An arginine on one helix of a bacterial HD/PDEase domain-containing protein offered a positive charge right beside a patch of leucine and isoleucine side chains. This surface was the target for a 71-residue minibinder. Every structure and binding outcome below was computed, with nothing measured.

Target sequence (possibly a single domain of the protein): MKSPEFDHQLEQAITFLVTNFQHSGNNPKPVILHSIRVAHFLYEYDYPEEVIIAAALHDLVEDTDCTVIQIEEHFGREVARLVAANTFNSKIEDKTEQNREMFSRCKSYGRTALLIKAADILDNSRYWHLLADKELSQWLIWKIDYFLQISLPELEKEPVWHKLSQRSQQLNIKVN

Starting binder: RPRLDVDLSRLSPEEFLALARAAGVDTEEEFDEVADEYLRERATAEPRGKIPFIRAFLAFEDAFQAYLRRR

Predicted structure:
Amino acid sequence: MKSPEFDHQLEQAITFLVTNFQHSGNNPKPVILHSIRVAHFLYEYDYPEEVIIAAALHDLVEDTDCTVIQIEEHFGREVARLVAANTFNSKIEDKTEQNREMFSRCKSYGRTALLIKAADILDNSRYWHLLADKELSQWLIWKIDYFLQISLPELEKEPVWHKLSQRSQQLNIKVN
Amino acid sequence: RPRLDVDLSRLSPEEFLALARAAGVDTEEEFDEVADEYLRERATAEPRGKIPFIRAFLAFEDAFQAYLRRR
Repeated sequence: MKSPEFDHQLEQAITFLVTNFQHSGNNPKPVILHSIRVAHFLYEYDYPEEVIIAAALHDLVEDTDCTVIQIEEHFGREVARLVAANTFNSKIEDKTEQNREMFSRCKSYGRTALLIKAADILDNSRYWHLLADKELSQWLIWKIDYFLQISLPELEKEPVWHKLSQRSQQLNIKVN
Repeated sequence: RPRLDVDLSRLSPEEFLALARAAGVDTEEEFDEVADEYLRERATAEPRGKIPFIRAFLAFEDAFQAYLRRR
């Protein structure tokens, strides 16, 4: 169980998240709830505090005017580096290569960046069973399967990896 | 998107859930949309927030999942 001091720090991170999305958010999806769910998943499995904070903030640089420097100033270098590793390079136009590049950066960073990305994909995939577009659905299944492969052996014993593997199997059955 | 037509910033998680039930929110996608709006409003209304937000959110989501199963 985390300390009251950490729980307060996480509340501060959630406040920072909401403030930045209200100021300059550019994503119409429920990104606040998504970010809280990702952080909550890692909290429930008692992962390191900086990993949980970084998970709460992982979409800020991608979806707002917030910068890695601002995150470092408020939450430290480790949180900022984890968020940066989990942020798209928007200069890559091909979506498949954009994801390969980002997953490769997470792999190079190590297990903690991979954990955040795995929990991120697991939460994002909650609604993929509702997609009618089979080509998009097949691409999304490929994305999960590619991530599952590249995150080994680092995540082989992590619950999130196995939950994501089950998600891929369930989606594949629905699509085919 | 579903709208609850109230000032969400003053609702406890339990009050929000009761209102969502009364408004007929009955899918996970609808819930996610209204819950995201609630969280935005709630977090900005208390600049000095003292609530252990993760625990309130856990109790809130568990109660909503039970709500969905009863429908």

That arginine, the target's Arg37, formed salt bridges with the binder's Asp32 and Glu61. The binder's second helix lay against target residues Pro30, Ile32, Leu33, Ile36 and Tyr127, while its third reached Glu11, Ile36 and His40. Each step edited the parent sequence, meaning the best binder so far, and was compared with it.

## Step 1: Position 54

Ile54Tyr was predicted to weaken binding. The isoleucine, on the binder's third helix, had packed against the target's Ile36, whereas the variant could not be docked with confidence. A large, polar-tipped ring may have fitted poorly there, and the edit was dropped.

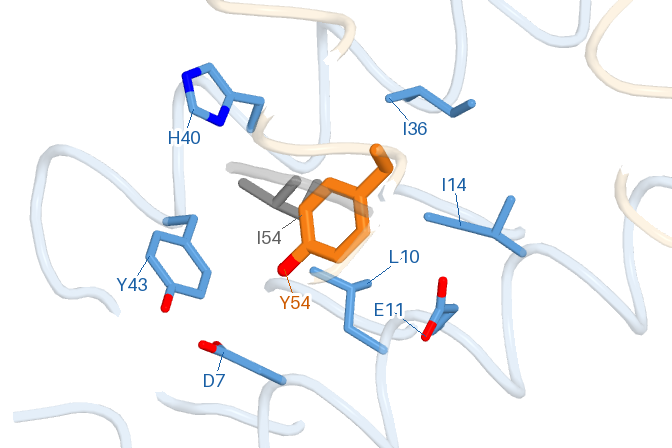
Ile54Tyr near the target's Ile14, Ile36 and His40, with the old side chain gray, the new one orange and target residues blue. Dashes in these pictures mark polar contacts in a single prediction; the text follows the consensus of the predictions, so the two can differ.

## Step 2: Position 57

For Phe57Gly, the predicted effect was negative. This third-helix phenylalanine had only grazed the target's Leu33, and the variant had no reliable placement. Glycine removes the side chain and tends to destabilize helices, so the cost may have fallen on the binder's own fold. Phe57 stayed.

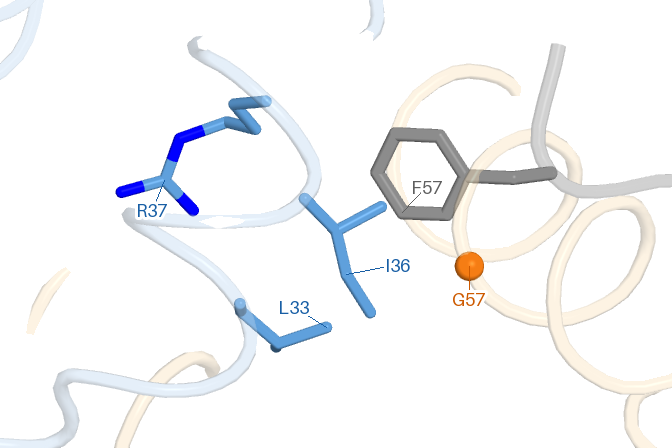
Phe57Gly beside the target's Leu33, Ile36 and Arg37.

## Step 3: Positions 39 and 40

Leu39Tyr+Arg40Lys was predicted to diminish binding. On the binder's second helix, Leu39 had rested against the target's Leu33 and Ile36, and Arg40 against Ile32. Lysine kept the charge while tyrosine added bulk, but the resulting complex was too uncertain to separate their effects. Neither was kept.

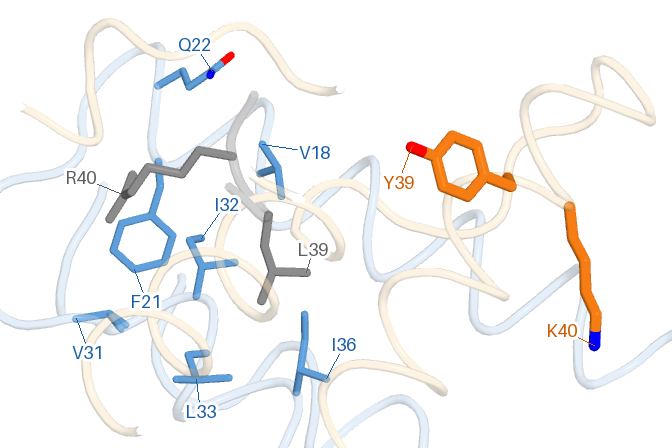
Leu39Tyr+Arg40Lys, overlaid on the parent's pose, near the target's Ile32, Leu33 and Ile36.

## Step 4: Positions 28, 31 and 40

The Glu28Gln+Phe31Ile+Arg40Lys variant was predicted to bind more weakly and was set aside. Of these second-helix residues, Glu28 had leaned on the target's Tyr127 and Arg40 on Ile32, while Phe31 had no stable partner on the target. No dependable binding arrangement emerged, leaving the cause unresolved.

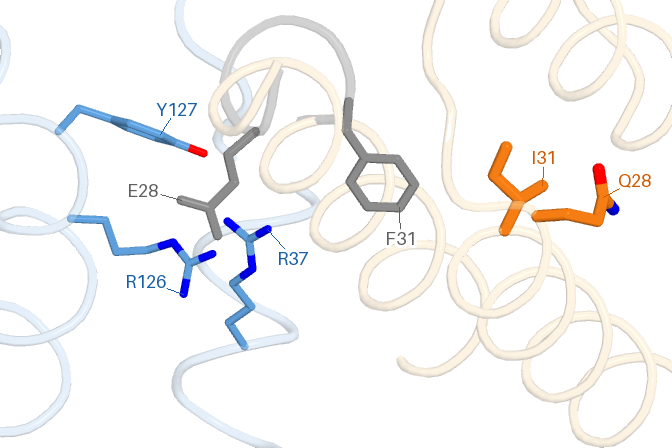
Glu28Gln and Phe31Ile, superimposed on the parent's pose, with the target's Arg37, Arg126 and Tyr127.

## Step 5: Positions 29, 50 and 55

Glu29Pro+Lys50Phe+Arg55Val was predicted to weaken binding. The binder's Glu29 had brushed the target's Tyr127 and Leu130, Arg55 had brushed Tyr43, and Lys50 had made a backbone hydrogen bond with Glu11. The variant's position was uncertain. Proline and valine can both strain helices, which may have mattered, and the parent sequence stood.

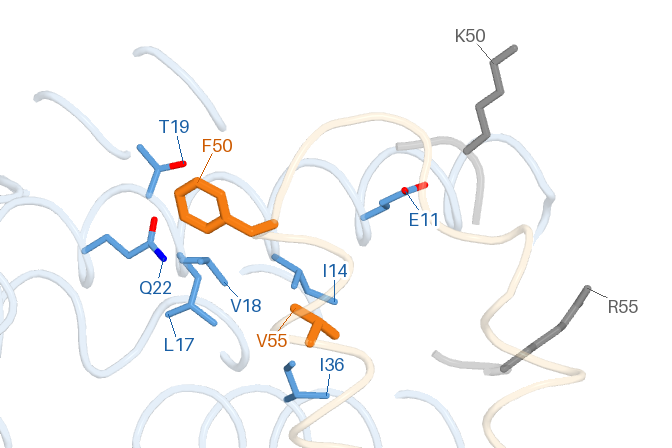
Lys50Phe and Arg55Val, laid over the parent's pose, with target residues including Glu11, Ile14 and Val18.

## Step 6: Positions 39, 51 and 58

The predicted effect of Leu39Tyr+Ile51Lys+Leu58Ser was negative, with no trustworthy model of the complex. The binder's Leu39 had met the target's Leu33 and Ile36, Leu58 had met His40, and Ile51 had a backbone hydrogen bond with Glu11. Making three hydrophobic residues more polar plausibly cost nonpolar packing. All three edits were discarded.

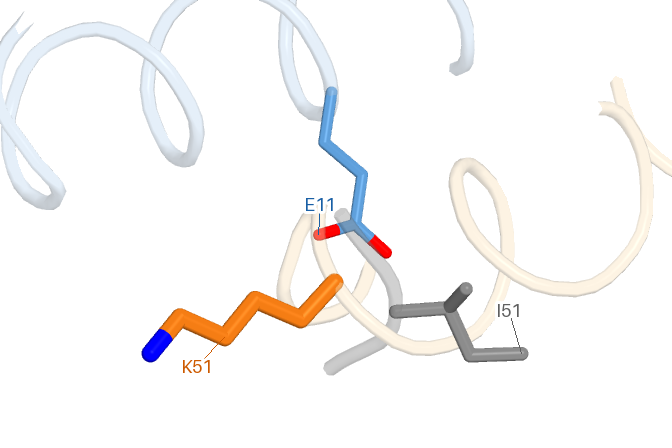
Ile51Lys, overlaid on the parent's pose, beside the target's Glu11.

## Step 7: Position 39

Leu39Ala was predicted to diminish binding, and the variant found no convincing placement. Alanine suits helices but would probably fall short of the target's Leu33 and Ile36, which leucine had reached. This single edit suggested that the leucine's packing mattered, and Leu39 remained.

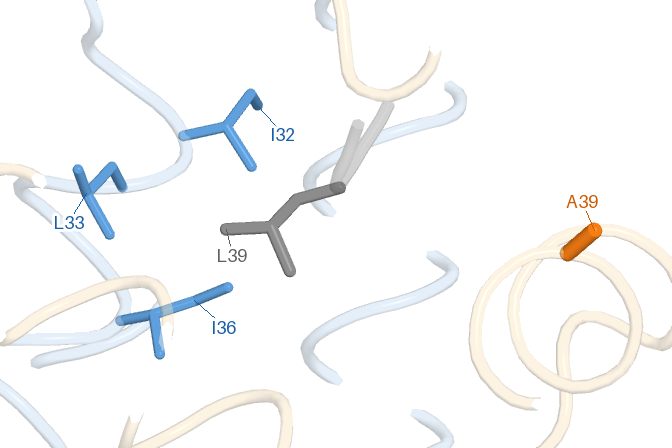
Leu39Ala, superimposed on the parent's pose, facing the target's Ile32, Leu33 and Ile36.

## Step 8: Positions 29, 36 and 50

With Glu29Trp+Asp36Ile+Lys50Arg, the binder was predicted to bind more weakly and could not be positioned reliably. Its Asp36 had touched the target's Pro30 and hydrogen-bonded to the backbone of Ile32 and Leu33. An isoleucine side chain cannot make those bonds, a plausible cause, though changes opposite the target's Tyr127 and Glu11 came with it. None was retained.

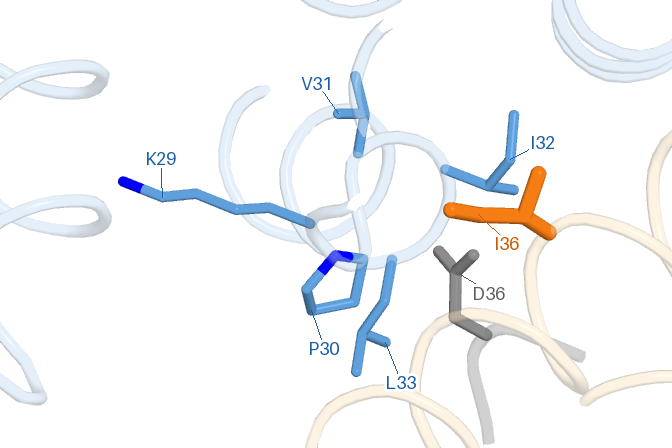
Asp36Ile, laid over the parent's pose, beside target residues Lys29 through Leu33.

## Step 9: Position 22

Ala22Glu was predicted to strengthen binding. Neither residue at this first-helix position made lasting contact with the target. Elsewhere, the binder's Arg55 gained packing and a hydrogen bond with the target's Tyr43, but the contacts did not explain how a distant glutamate helped. The edit entered the parent sequence.

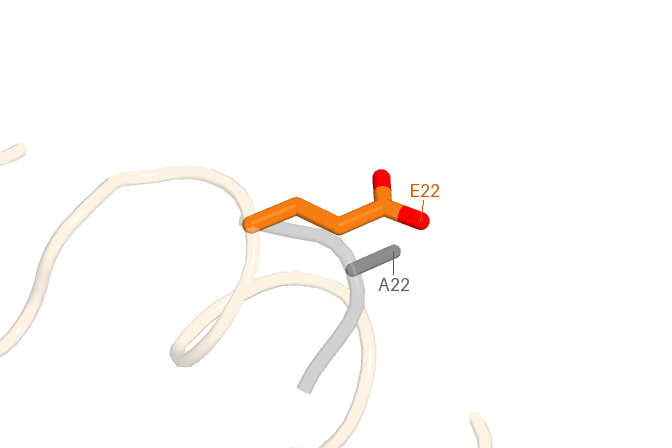
Ala22Glu, with no target residue close enough to be drawn.

## Step 10: Position 43

Ala43Leu was predicted to boost binding and was carried forward. Alanine on the second helix had scarcely reached the target's Val18, whereas leucine packed against both Val18 and Ile14. The binder's Lys50 also settled against Ile14. Covering this hydrophobic patch apparently outweighed the loss of a salt bridge that the parent's Glu61 had made with the target's Arg126.

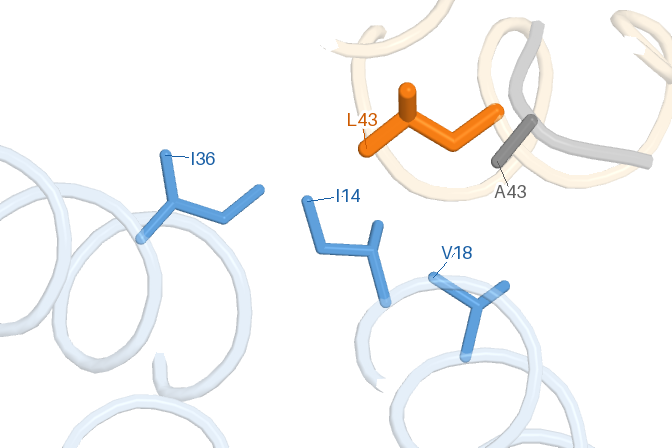
Ala43Leu opposite the target's Ile14, Val18 and Ile36.

## Step 11: Positions 44, 50 and 58

The Thr44Ile+Lys50Gln+Leu58Phe variant was predicted to bind more tightly and became the parent sequence. The binder's Ile44 packed against the target's Val18, which threonine had only skimmed. Gln50 kept the backbone hydrogen bond with Glu11 and added a hydrogen bond to Thr15. Phe58 spread across Leu33, Ile36, Arg37 and His40, where leucine had reached only His40.

Meanwhile, the binder's Ile51 gained the target's Tyr43, and Leu43 lost Ile14. Broader nonpolar coverage and the added hydrogen bond were both plausible contributors, so no single edit could take the credit.

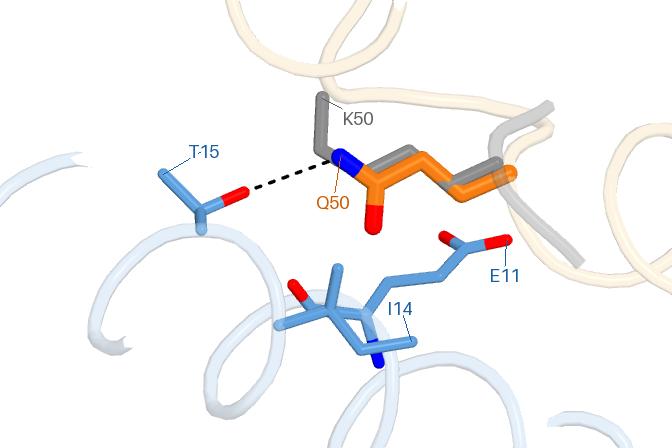
Lys50Gln beside the target's Glu11, Ile14 and Thr15.

## Step 12: Positions 51 and 61

For Ile51Val+Glu61Tyr, the predicted effect was positive, and both third-helix edits were kept. Valine preserved isoleucine's packing against the target's Asp7, Leu10, Glu11 and Tyr43, along with the backbone hydrogen bond. Tyr61 exchanged the salt bridge to Arg37 for a hydrogen bond and added packing against Leu33. The binder's Leu43 and Ile54 also gained contact with the target's Ile14.

Tyrosine's ring and hydroxyl seemed suited to this border between nonpolar and charged surface, although the edit was never tested alone.

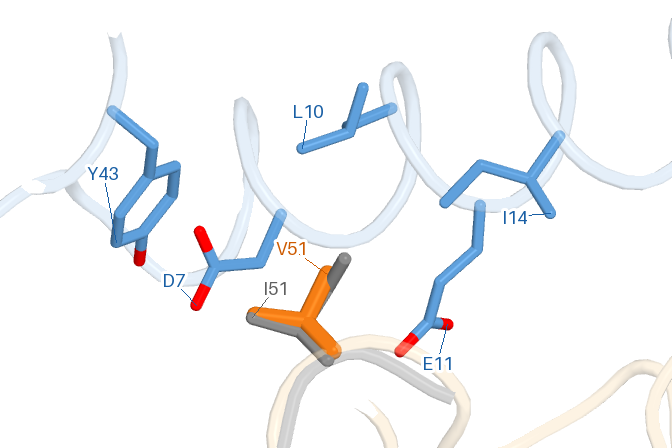
Ile51Val among the target's Asp7, Leu10, Glu11, Ile14 and Tyr43.

## Step 13: Positions 28, 55 and 58

Glu28Asp+Arg55His+Phe58Ile was predicted to weaken binding. The binder's Asp28 still met the target's Tyr127. His55 kept Tyr43 and hydrogen-bonded to His40, but lacked arginine's salt bridge with Glu44. Ile58 retained only His40, and Phe57 lost Leu33. New hydrogen bonds elsewhere, to the target's Glu11 and Arg126, apparently did not offset these losses, and the variant was dropped.

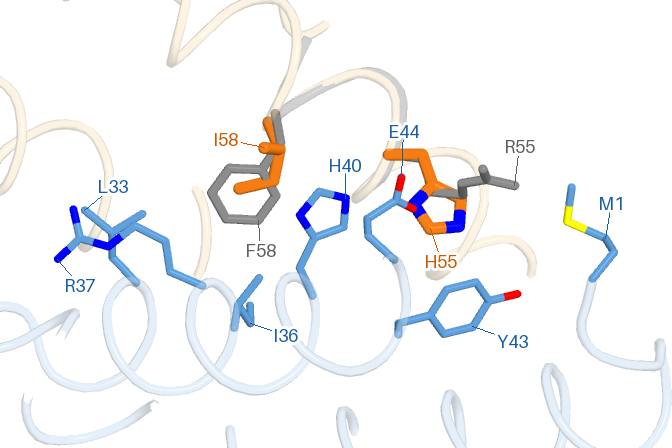
Phe58Ile and Arg55His near the target's Leu33, Ile36, Arg37, His40, Tyr43 and Glu44.

## Step 14: Position 54

Ile54Tyr, tried in the current parent sequence, was predicted to diminish binding. Tyrosine kept isoleucine's contacts with the target's Ile14 and Ile36 and added Leu10 and His40, but the binder's Phe57 came away from Leu33. The ring may have crowded the interface, consistent with step 1: touching more residues need not mean fitting better. Ile54 stayed.

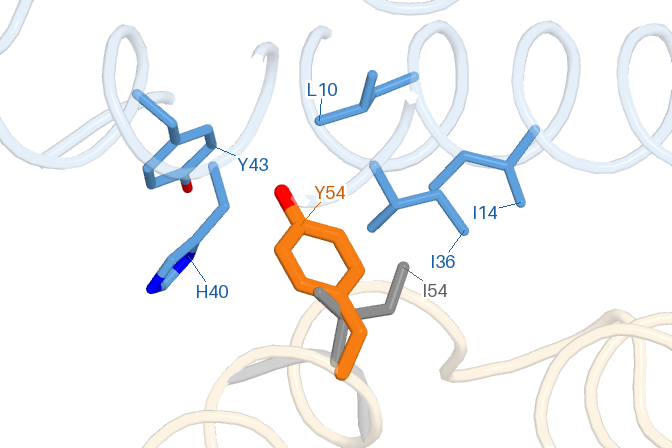
Ile54Tyr among the target's Leu10, Ile14, Ile36, His40 and Tyr43.

## Step 15: Positions 28 and 39

The Glu28Gln+Leu39Tyr variant was predicted to bind much more weakly and was discarded. Locally, Gln28 added a hydrogen bond to the target's Tyr127, and Tyr39 reached Ile36 as well as Leu33. However, the binder's Glu29 lost Tyr127, Gln50 lost Ile14, and Asp36 lost its hydrogen bond to the backbone of Val31. These scattered losses suggested a shifted binder, perhaps pushed by the larger ring.

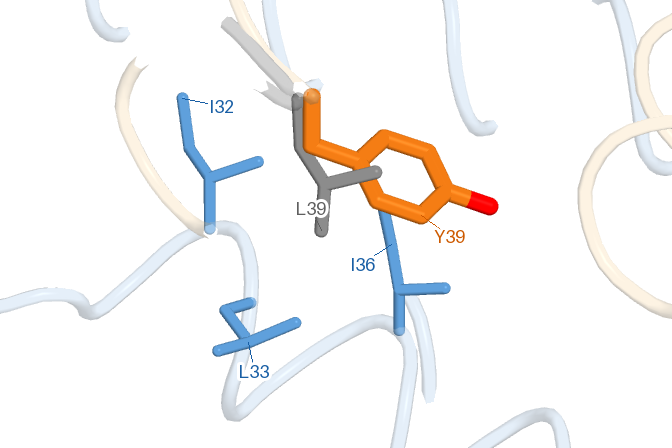
Leu39Tyr against the target's Ile32, Leu33 and Ile36.

## Step 16: Positions 29, 40 and 61

The predicted effect of Glu29Asp+Arg40Leu+Tyr61Asn was strongly negative, so the parent sequence was unchanged. The binder's Leu40 kept the target's Ile32 and added Val18, but the shorter Asp29 only grazed Tyr127. Asn61 lost both the packing on Leu33 and the hydrogen bond to Arg37. Shortening these two side chains probably cost more than leucine supplied.

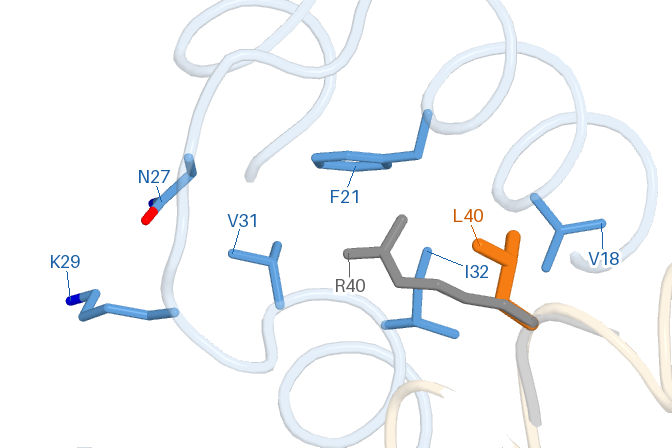
Arg40Leu near the target's Val18, Phe21 and Ile32.

## What the target wanted

The best design, from step 12, carried Ala22Glu+Ala43Leu+Thr44Ile+Lys50Gln+Ile51Val+Leu58Phe+Glu61Tyr. It was predicted to bind far more tightly than the starting binder, with a confidently modelled interface.

Final binder: RPRLDVDLSRLSPEEFLALAREAGVDTEEEFDEVADEYLRERLIAEPRGQVPFIRAFFAFYDAFQAYLRRR

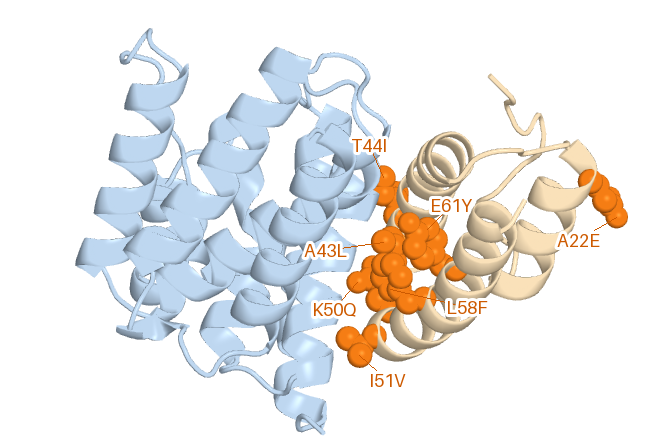
The final complex, with the target pale blue, the binder pale orange and side chains that differ from the start as orange spheres.

The predictions favored a well-fitted hydrophobic face. That meant aliphatic side chains at binder positions 39 and 54 for the target's Leu33, Ile36 and Ile14, at 43 and 44 for Val18, and at 51 beside Leu10 and Tyr43. The preferred designs also had aromatic rings at 57, 58 and 61, all against Leu33, with Tyr61 hydrogen-bonding to Arg37.

Around this face, the favored design paired the binder's Asp32 with the target's Arg37 and Tyr127, Asp36 with the backbone of Val31 through Leu33, Gln50 with Glu11 and Thr15, and Arg55 with Glu44. Glu22 helped without a clear contact explanation, while the binder's Arg69 remained near the like-charged Arg126 of the target, a possible repulsion left untested.

The predictions disfavored tyrosine at 54, alanine at 39 and glycine at 57. Less certainly, because other edits came along, they argued against tyrosine at 39, losing Asp36, and smaller side chains at 58 or 61. Added bulk was favored where it reached uncovered surface without displacing the rest of the interface.